Engineer: What surface does this minibinder cover on its target, the hydrophobic surface binding protein from Agaricaceae?

Target: MQFKSLFFVVSIVAAAFAAHTVDDITAGLSKVDAAVTTLQTGISSFPQNGGNMQQAMNVHNSVDDVVAAVEATLKVAVDIEGPVSVDDGKTILNIFHNMVPIINVGLNAVVEKKDALVSLGIGRAQAIIALDLQHLLKAVVDLETSLLAITPPECLDEAKTLAASVKASLDASIKVYVA

Starting binder: QSARELLRGPNRDEIMRFFLKLLGDIEDEEEFRRESREMFEKFFEGELDEEEFEEFFEDFYEDLLERYREIRRRRRQ

This is the structural model for those sequences.
């Protein structure tokens, strides 16, 4: 009995220390999706006129939340040896198919609302948003690089297209705020 | 009162971090106070009368200044 109980405990502990899996990636991407949705909603609803500093703070915090969720997912992704299965690749691609349009709408809104945000007229508002977008770009590029490295060949063309779309939107948004 | 709730809850720390991201690079402490007061006024616009504003700002600024001085000390090292 004692010998069998020890074997059972060892088996449970070994399973608890298992390497990261694709399910950990999709859980991370679910958190990214929620954060991106909050950001898109927050910046899209920011008034063209009559916005306030509390609304601006909420937008800034939303970008930080996206960066944090992306960085958390990156930590999982770098531990996965690829390529993943074609089915797992398609699952991840489907999540990005749904999320990328939301990201791009949010980034377009950040560009459209620049004058509204900057007109609040306090401190380094434009510089802070530029820094936020640069942090987001770095986090996104790092995650995309890690995910592309584990992408099966059947999924690679589509994955590169989605990655390029987001990067292009981020690059365009940064140029508006850095200029 | 919305300002009272924001300044007493977990949002107080969040608001202070936001102020410091916008204003923490200001090197002159007198300029930092002026800019912080202006930002506080805009942040709570229409929520505080003149007497409440002075009381709430001085309470907020006391804590904000302590954090600002810590940031300035680290950057001088």
């Amino acid at each position: 009995m004692q010998f069998k109980s020890l074997f059972f405990v060892v088996s449970i502990v070994a399973a608890a220390f298992a390497a990261h899996t694709v399910d950990d990636i999709t859980a991370g991407l679910s958190k990214v999706d929620a954060a991106v949705t909050t950001l898109q909603t927050g910046i899209s609803s920011f008034p063209q006129n009559g916005g306030n500093m509390q609304q601006a703070m909420n937008v800034h915090n939303s970008v930080d939340d996206v960066v944090a969720a992306v960085e958390a997912t990156l930590k999982v992704a770098v531990d996965i040896e690829g390529p993943v299965s074609v089915d797992d690749g398609k699952t991840i691609l489907n999540i990005f198919h749904n999320m990328v349009p939301i990201i791009n709408v949010g980034l377009n809104a950040v560009v459209e609302k620049k004058d509204a945000l900057v007109s609040l007229g306090i401190g380094r508002a434009q510089a802070i948003i530029a820094l936020d977008l640069q942090h987001l770009l770095k986090a996104v590029v790092d995650l995309e690089t890690s995910l592309l490295a584990i992408t099966p060949p059947e999924c690679l063309d589509e994955a590169k297209t989605l990655a390029a779309s987001v990067k292009a939107s981020l690059d365009a948004s940064i140029k508006v705020y850095v200029a | 009162q919305s300002a009272r709730e924001l300044l007493r809850g977990p949002n107080r720390d969040e608001i202070m971090r936001f102020f410091l991201k916008l204003l923490g690079d200001i090197e002159d402490e007198e300029e930092f106070r002026r800019e912080s007061r202006e930002m506080f006024e805009k942040f709570f616009e229409g929520e505080l009368d003149e007497e409440e504003f002075e009381e709430f700002f001085e309470d907020f600024y006391e804590d904000l200044l302590e954090r600002y001085r810590e940031i300035r000390r680290r950057r001088r090292q």

Analyst: It covers a helical face with exposed methionines and polar neighbours, plus an adjacent loop region, mainly using its second and third helices. Every structure here is computed, and each verdict on binding comes from those models, with nothing measured. Each variant is compared with the parent, the best design so far.

Engineer: Binder L22 rests against target A125 and I128. What does L22W do?

Analyst: It is expected to hurt badly. No reliable binding pose emerges, perhaps because tryptophan is too bulky for the space.

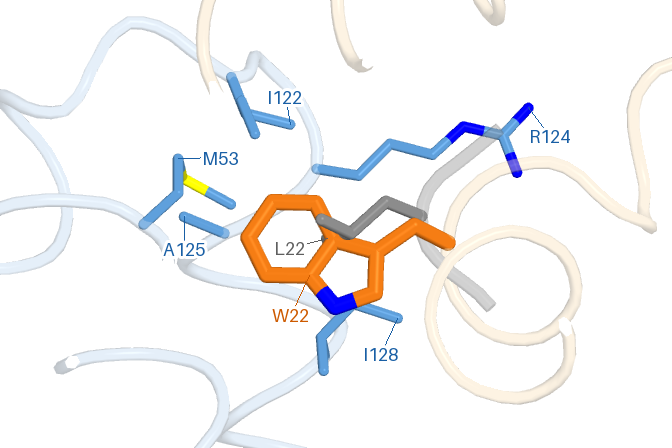
L22W near target I122, A125 and I128, with the old side chain gray, the new one orange and target residues blue. The close-ups each come from a single predicted structure, whose polar contacts are dashed; a bond that most other predictions lack is treated as absent in the text.

Engineer: What about F43Q+E47N? Binder F43 lies against target M53, Q54 and M57, with a backbone hydrogen bond to Q54, which binder E47 only grazes.

Analyst: This pair is expected to hurt severely, leaving the placement uncertain. Glutamine is probably a poor partner for the methionines, though the swaps cannot be separated.

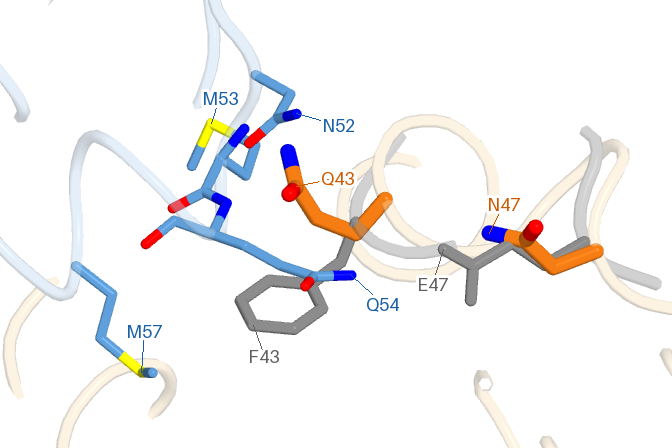
F43Q+E47N overlaid on the parent's pose, near target M53, Q54 and M57.

Engineer: In D25E+M39H, binder D25 starts with a salt bridge to target R124, and binder M39 touches target M53.

Analyst: Together they are expected to help, making this the parent. Binder E25 leans on target R124 without the salt bridge. H39 keeps the target M53 contact, adds I122 and hydrogen-bonds to the G123 backbone. Binder F19 also reaches target M53, and binder K21 gains a backbone hydrogen bond with target R124. A closer fit to the loop may explain the gain, but neither swap is isolated.

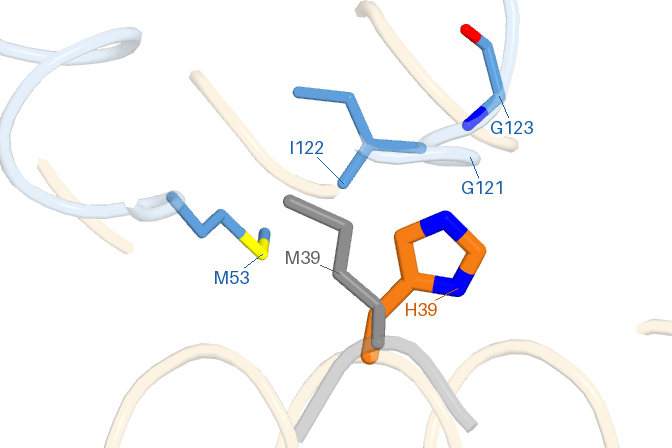
M39H beside target M53, I122 and G123.

Engineer: Binder L22 now meets target I122, G123 and I128. How does L22F fare?

Analyst: The swap is expected to hurt greatly, and the models settle on no pose. As with tryptophan, a rigid ring seems to crowd the loop.

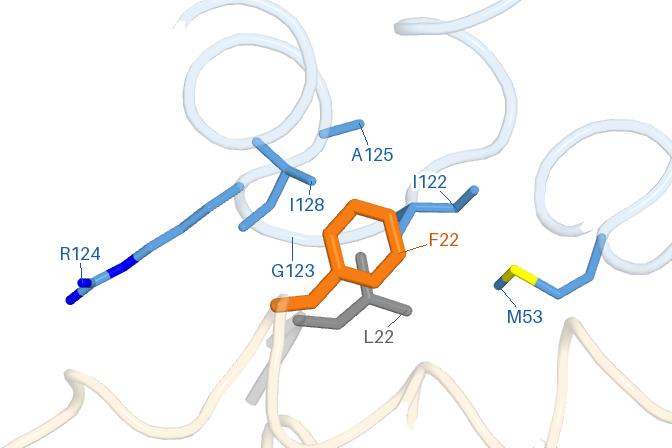
L22F near target I122, G123 and I128.

Engineer: Binder E38, on the third helix, has no consistent target partner. And E38R?

Analyst: That is expected to help and is carried forward. R38 hydrogen-bonds to the backbone of target G121, while binder K42 loses its bond there. Arginine's long reach and hydrogen-bond donors plausibly suit an exposed backbone carbonyl.

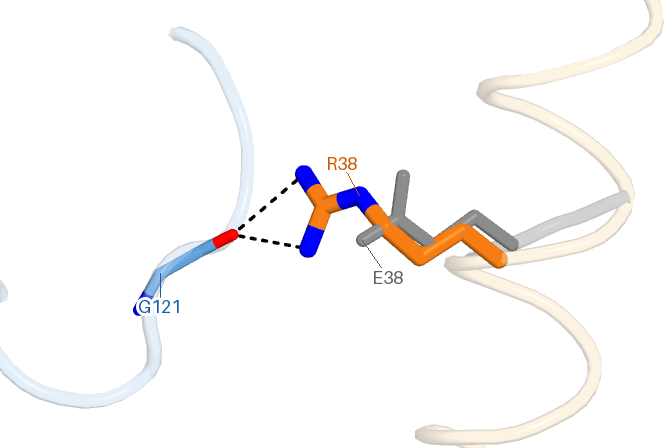
E38R beside target G121.

Engineer: Consider F18M+L22Q+F43H+E47V. Binder F18 covers target M53, M57 and H60, L22 meets the loop and I128, F43 covers the methionines and Q54, and E47 now hydrogen-bonds to Q54.

Analyst: The set is expected to hurt heavily, with no dependable pose. Losing so much nonpolar packing at once is a likely cause, but no single swap can be blamed.

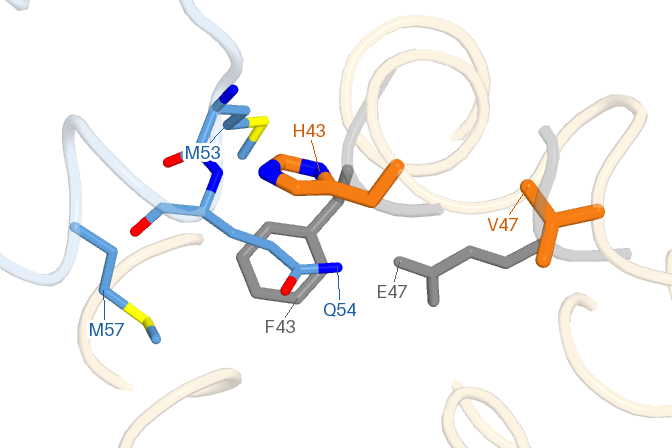
F43H+E47V overlaid on the parent's pose, near target M53, Q54 and M57.

Engineer: Next is K42W+F43Y. Binder K42 hydrogen-bonds to the target L120 backbone, and F43 still sits on the methionines.

Analyst: These are expected to hurt considerably. The binder has no convincing placement. Tryptophan may crowd the loop, or tyrosine's hydroxyl may fit poorly among nonpolar neighbours.

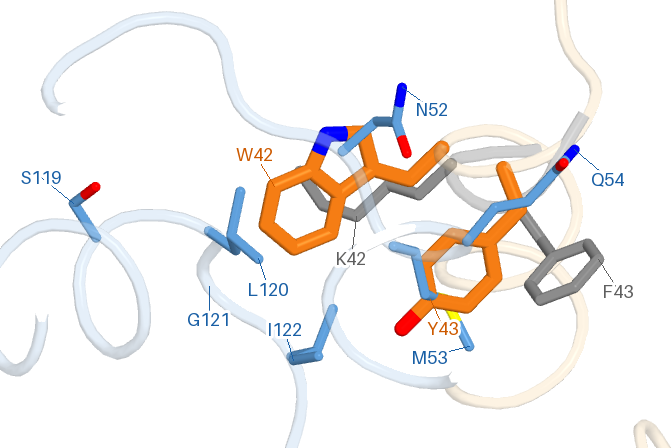
K42W+F43Y overlaid on the parent's pose, near target M53, Q54, L120 and I122.

Engineer: And L6F+E25D+R38F+F43H? Binder L6 brushes target Q54, E25 leans on R124, R38 bonds to G121, and F43 covers the methionines and Q54.

Analyst: The combination is expected to hurt sharply, and no trustworthy pose appears. Phenylalanine cannot supply arginine's side-chain hydrogen bond, and histidine makes position 43 more polar. Either could contribute.

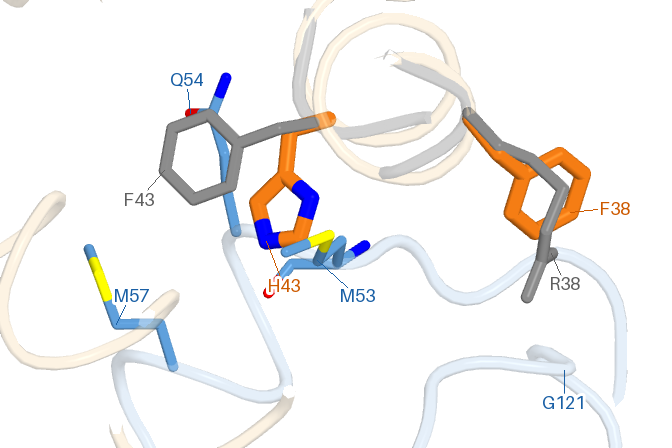
R38F+F43H overlaid on the parent's pose, near target M53, M57 and G121.

Engineer: What about E47Q alone, at the binder loop residue that hydrogen-bonds to target Q54?

Analyst: It is expected to help, so Q47 joins the parent. The glutamine only skims target Q54, and the hydrogen bond is gone. Removing a charge may matter, but the contacts don't explain the gain.

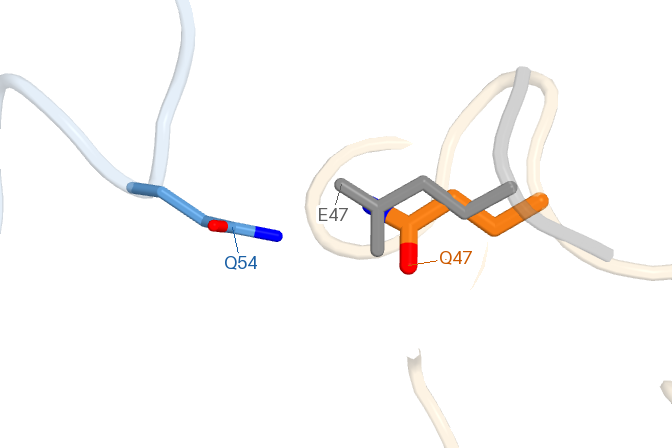
E47Q beside target Q54.

Engineer: Binder K21 touches target H60 and I128, hydrogen-bonds to H60, forms a salt bridge with D64 and has a backbone bond with R124. What does K21L do?

Analyst: Leucine here is expected to hurt. It still lies against target H60 and I128, but the polar links disappear, which probably accounts for the setback in this parent.

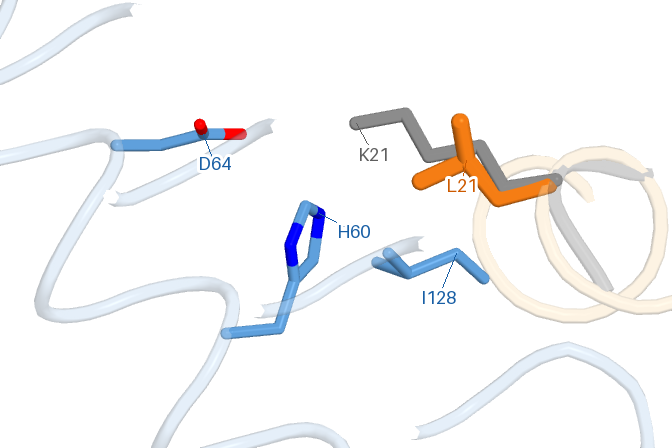
K21L near target H60, D64 and I128.

Engineer: Now E14K+K21L+L22A+K42M. Binder E14 hydrogen-bonds to target N61, K21 has those same partners, L22 meets I122, G123 and I128, and K42 touches I122 and bonds to the L120 backbone.

Analyst: As a group they are expected to help, and all enter the parent. K14 only brushes target M57 and N61. L21 contacts target H60 and I128 and retains the backbone bond with R124. A22 sits against target G123, M42 reaches target M53, and binder F18 adds target I122. The small alanine may let the helix settle closer, though no swap can take sole credit. Since K21L alone is expected to hurt, its companions apparently offset or change its effect.

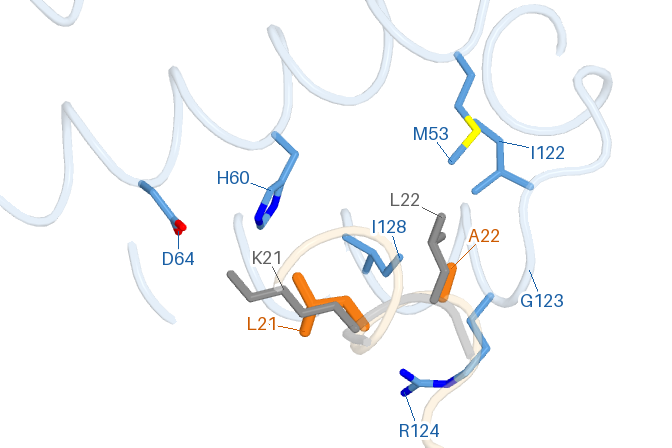
K21L+L22A near target H60, G123, R124 and I128.

Engineer: How about F18L+L21K+E25A+F43Y? Binder F18 spans target M53, M57, H60 and I122, L21 meets H60, I128 and R124, E25 leans on R124, and F43 covers the methionines and Q54.

Analyst: This is expected to hurt a great deal, with the pose unresolved. Altering both central phenylalanines may undo the packing on the methionines, although the other swaps cloud that reading.

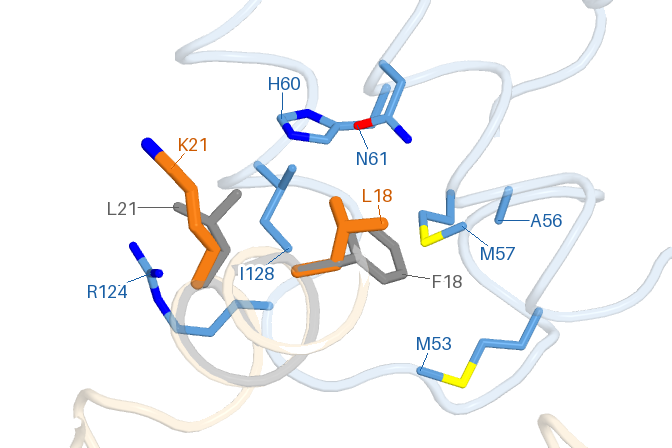
F18L+L21K overlaid on the parent's pose, near target M53, M57, H60 and I128.

Engineer: In K14L+F18Y, binder K14 begins in light contact with target M57 and N61, and F18 has the same partners as before.

Analyst: Both together are expected to hurt badly, yielding no credible pose. Burying tyrosine's hydroxyl could be costly, but K14L may share the blame.

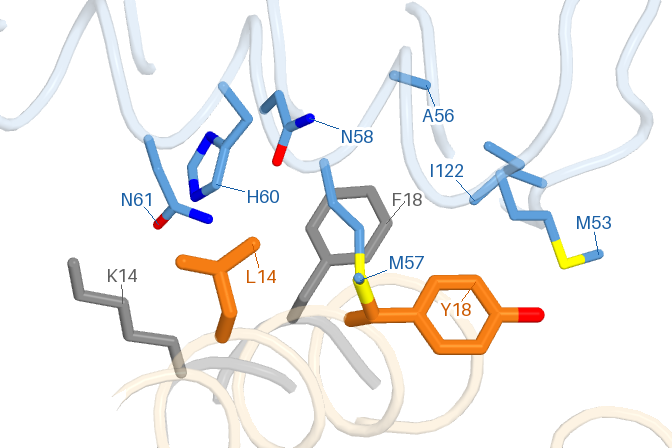
K14L+F18Y near target M53, M57, H60 and N61.

Engineer: What does L21K+A22L do? Binder L21 meets target H60, I128 and R124, while A22 touches G123.

Analyst: Restoring the original pair is expected to hurt. K21 regains its bonds to target H60 and D64, and L22 touches target I122 and G123. However, binder F18 loses target I122, and binder M42 shifts from target M53 to I122. The larger residue at 22 may disturb neighbouring packing enough to outweigh the recovered salt bridge.

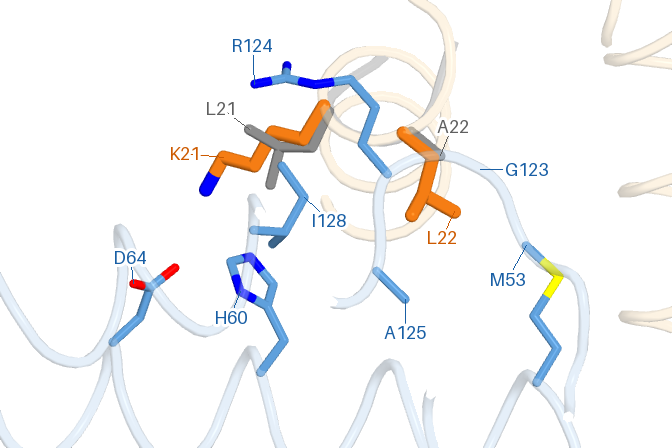
L21K+A22L near target H60, D64, G123 and I128.

Engineer: Consider I15L+F18A+L21D+F44Y. Binder I15 contacts target M57, F18 spans the methionines, H60 and I122, L21 meets H60, I128 and R124, and F44 grazes Q54.

Analyst: They are expected to hurt severely. The binder adopts a different pose, with A18 skimming target L131 and D21 against target H135, while L15 and Y44 have no lasting partners. Losing the ring at 18 and putting an acid near target D64 may both disfavor the original site.

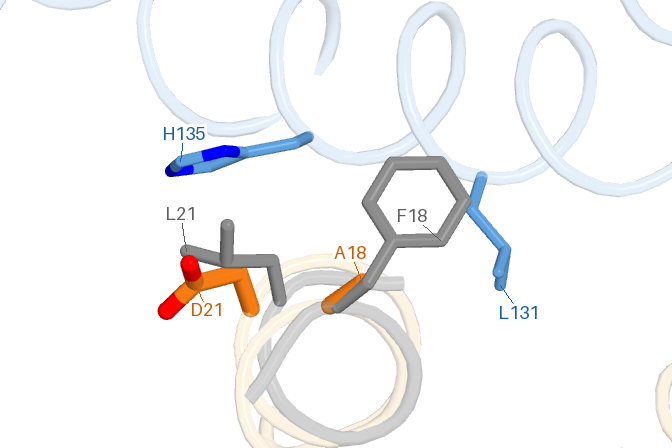
F18A+L21D near target L131 and H135, with the parent overlaid on the new pose.

Engineer: Which design comes out best?

Analyst: The one carrying E14K+K21L+L22A+D25E+E38R+M39H+K42M+E47Q. It has a confidently modelled interface and is predicted to bind far better than the start.

Final binder: QSARELLRGPNRDKIMRFFLLALGEIEDEEEFRRESRRHFEMFFEGQLDEEEFEEFFEDFYEDLLERYREIRRRRRQ

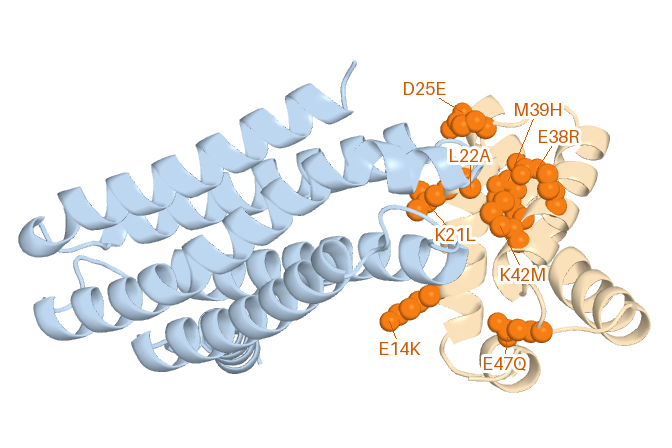
The final complex, with the target pale blue, the binder pale orange and side chains differing from the start as orange spheres.

Engineer: So what does this target want from a binder?

Analyst: The predictions favor nonpolar cover for target M53 and M57, centred on binder F18 and F43 and supported by I15, F19 and M42. Every variant replacing either central phenylalanine is expected to hurt greatly, even with tyrosine, though each also carries other swaps.

Along the target loop, they favor side chains that hydrogen-bond to backbone, with binder R38 at target G121 and H39 at G123, while binder E25 rests on target R124. Neutral glutamine is preferred to glutamate at binder position 47.

Binder position 21 depends on context: lysine is favored beside L22 in an earlier parent, while leucine accompanies A22 in the best design. The predictions favor keeping position 22 small, and above all avoiding aromatic rings there.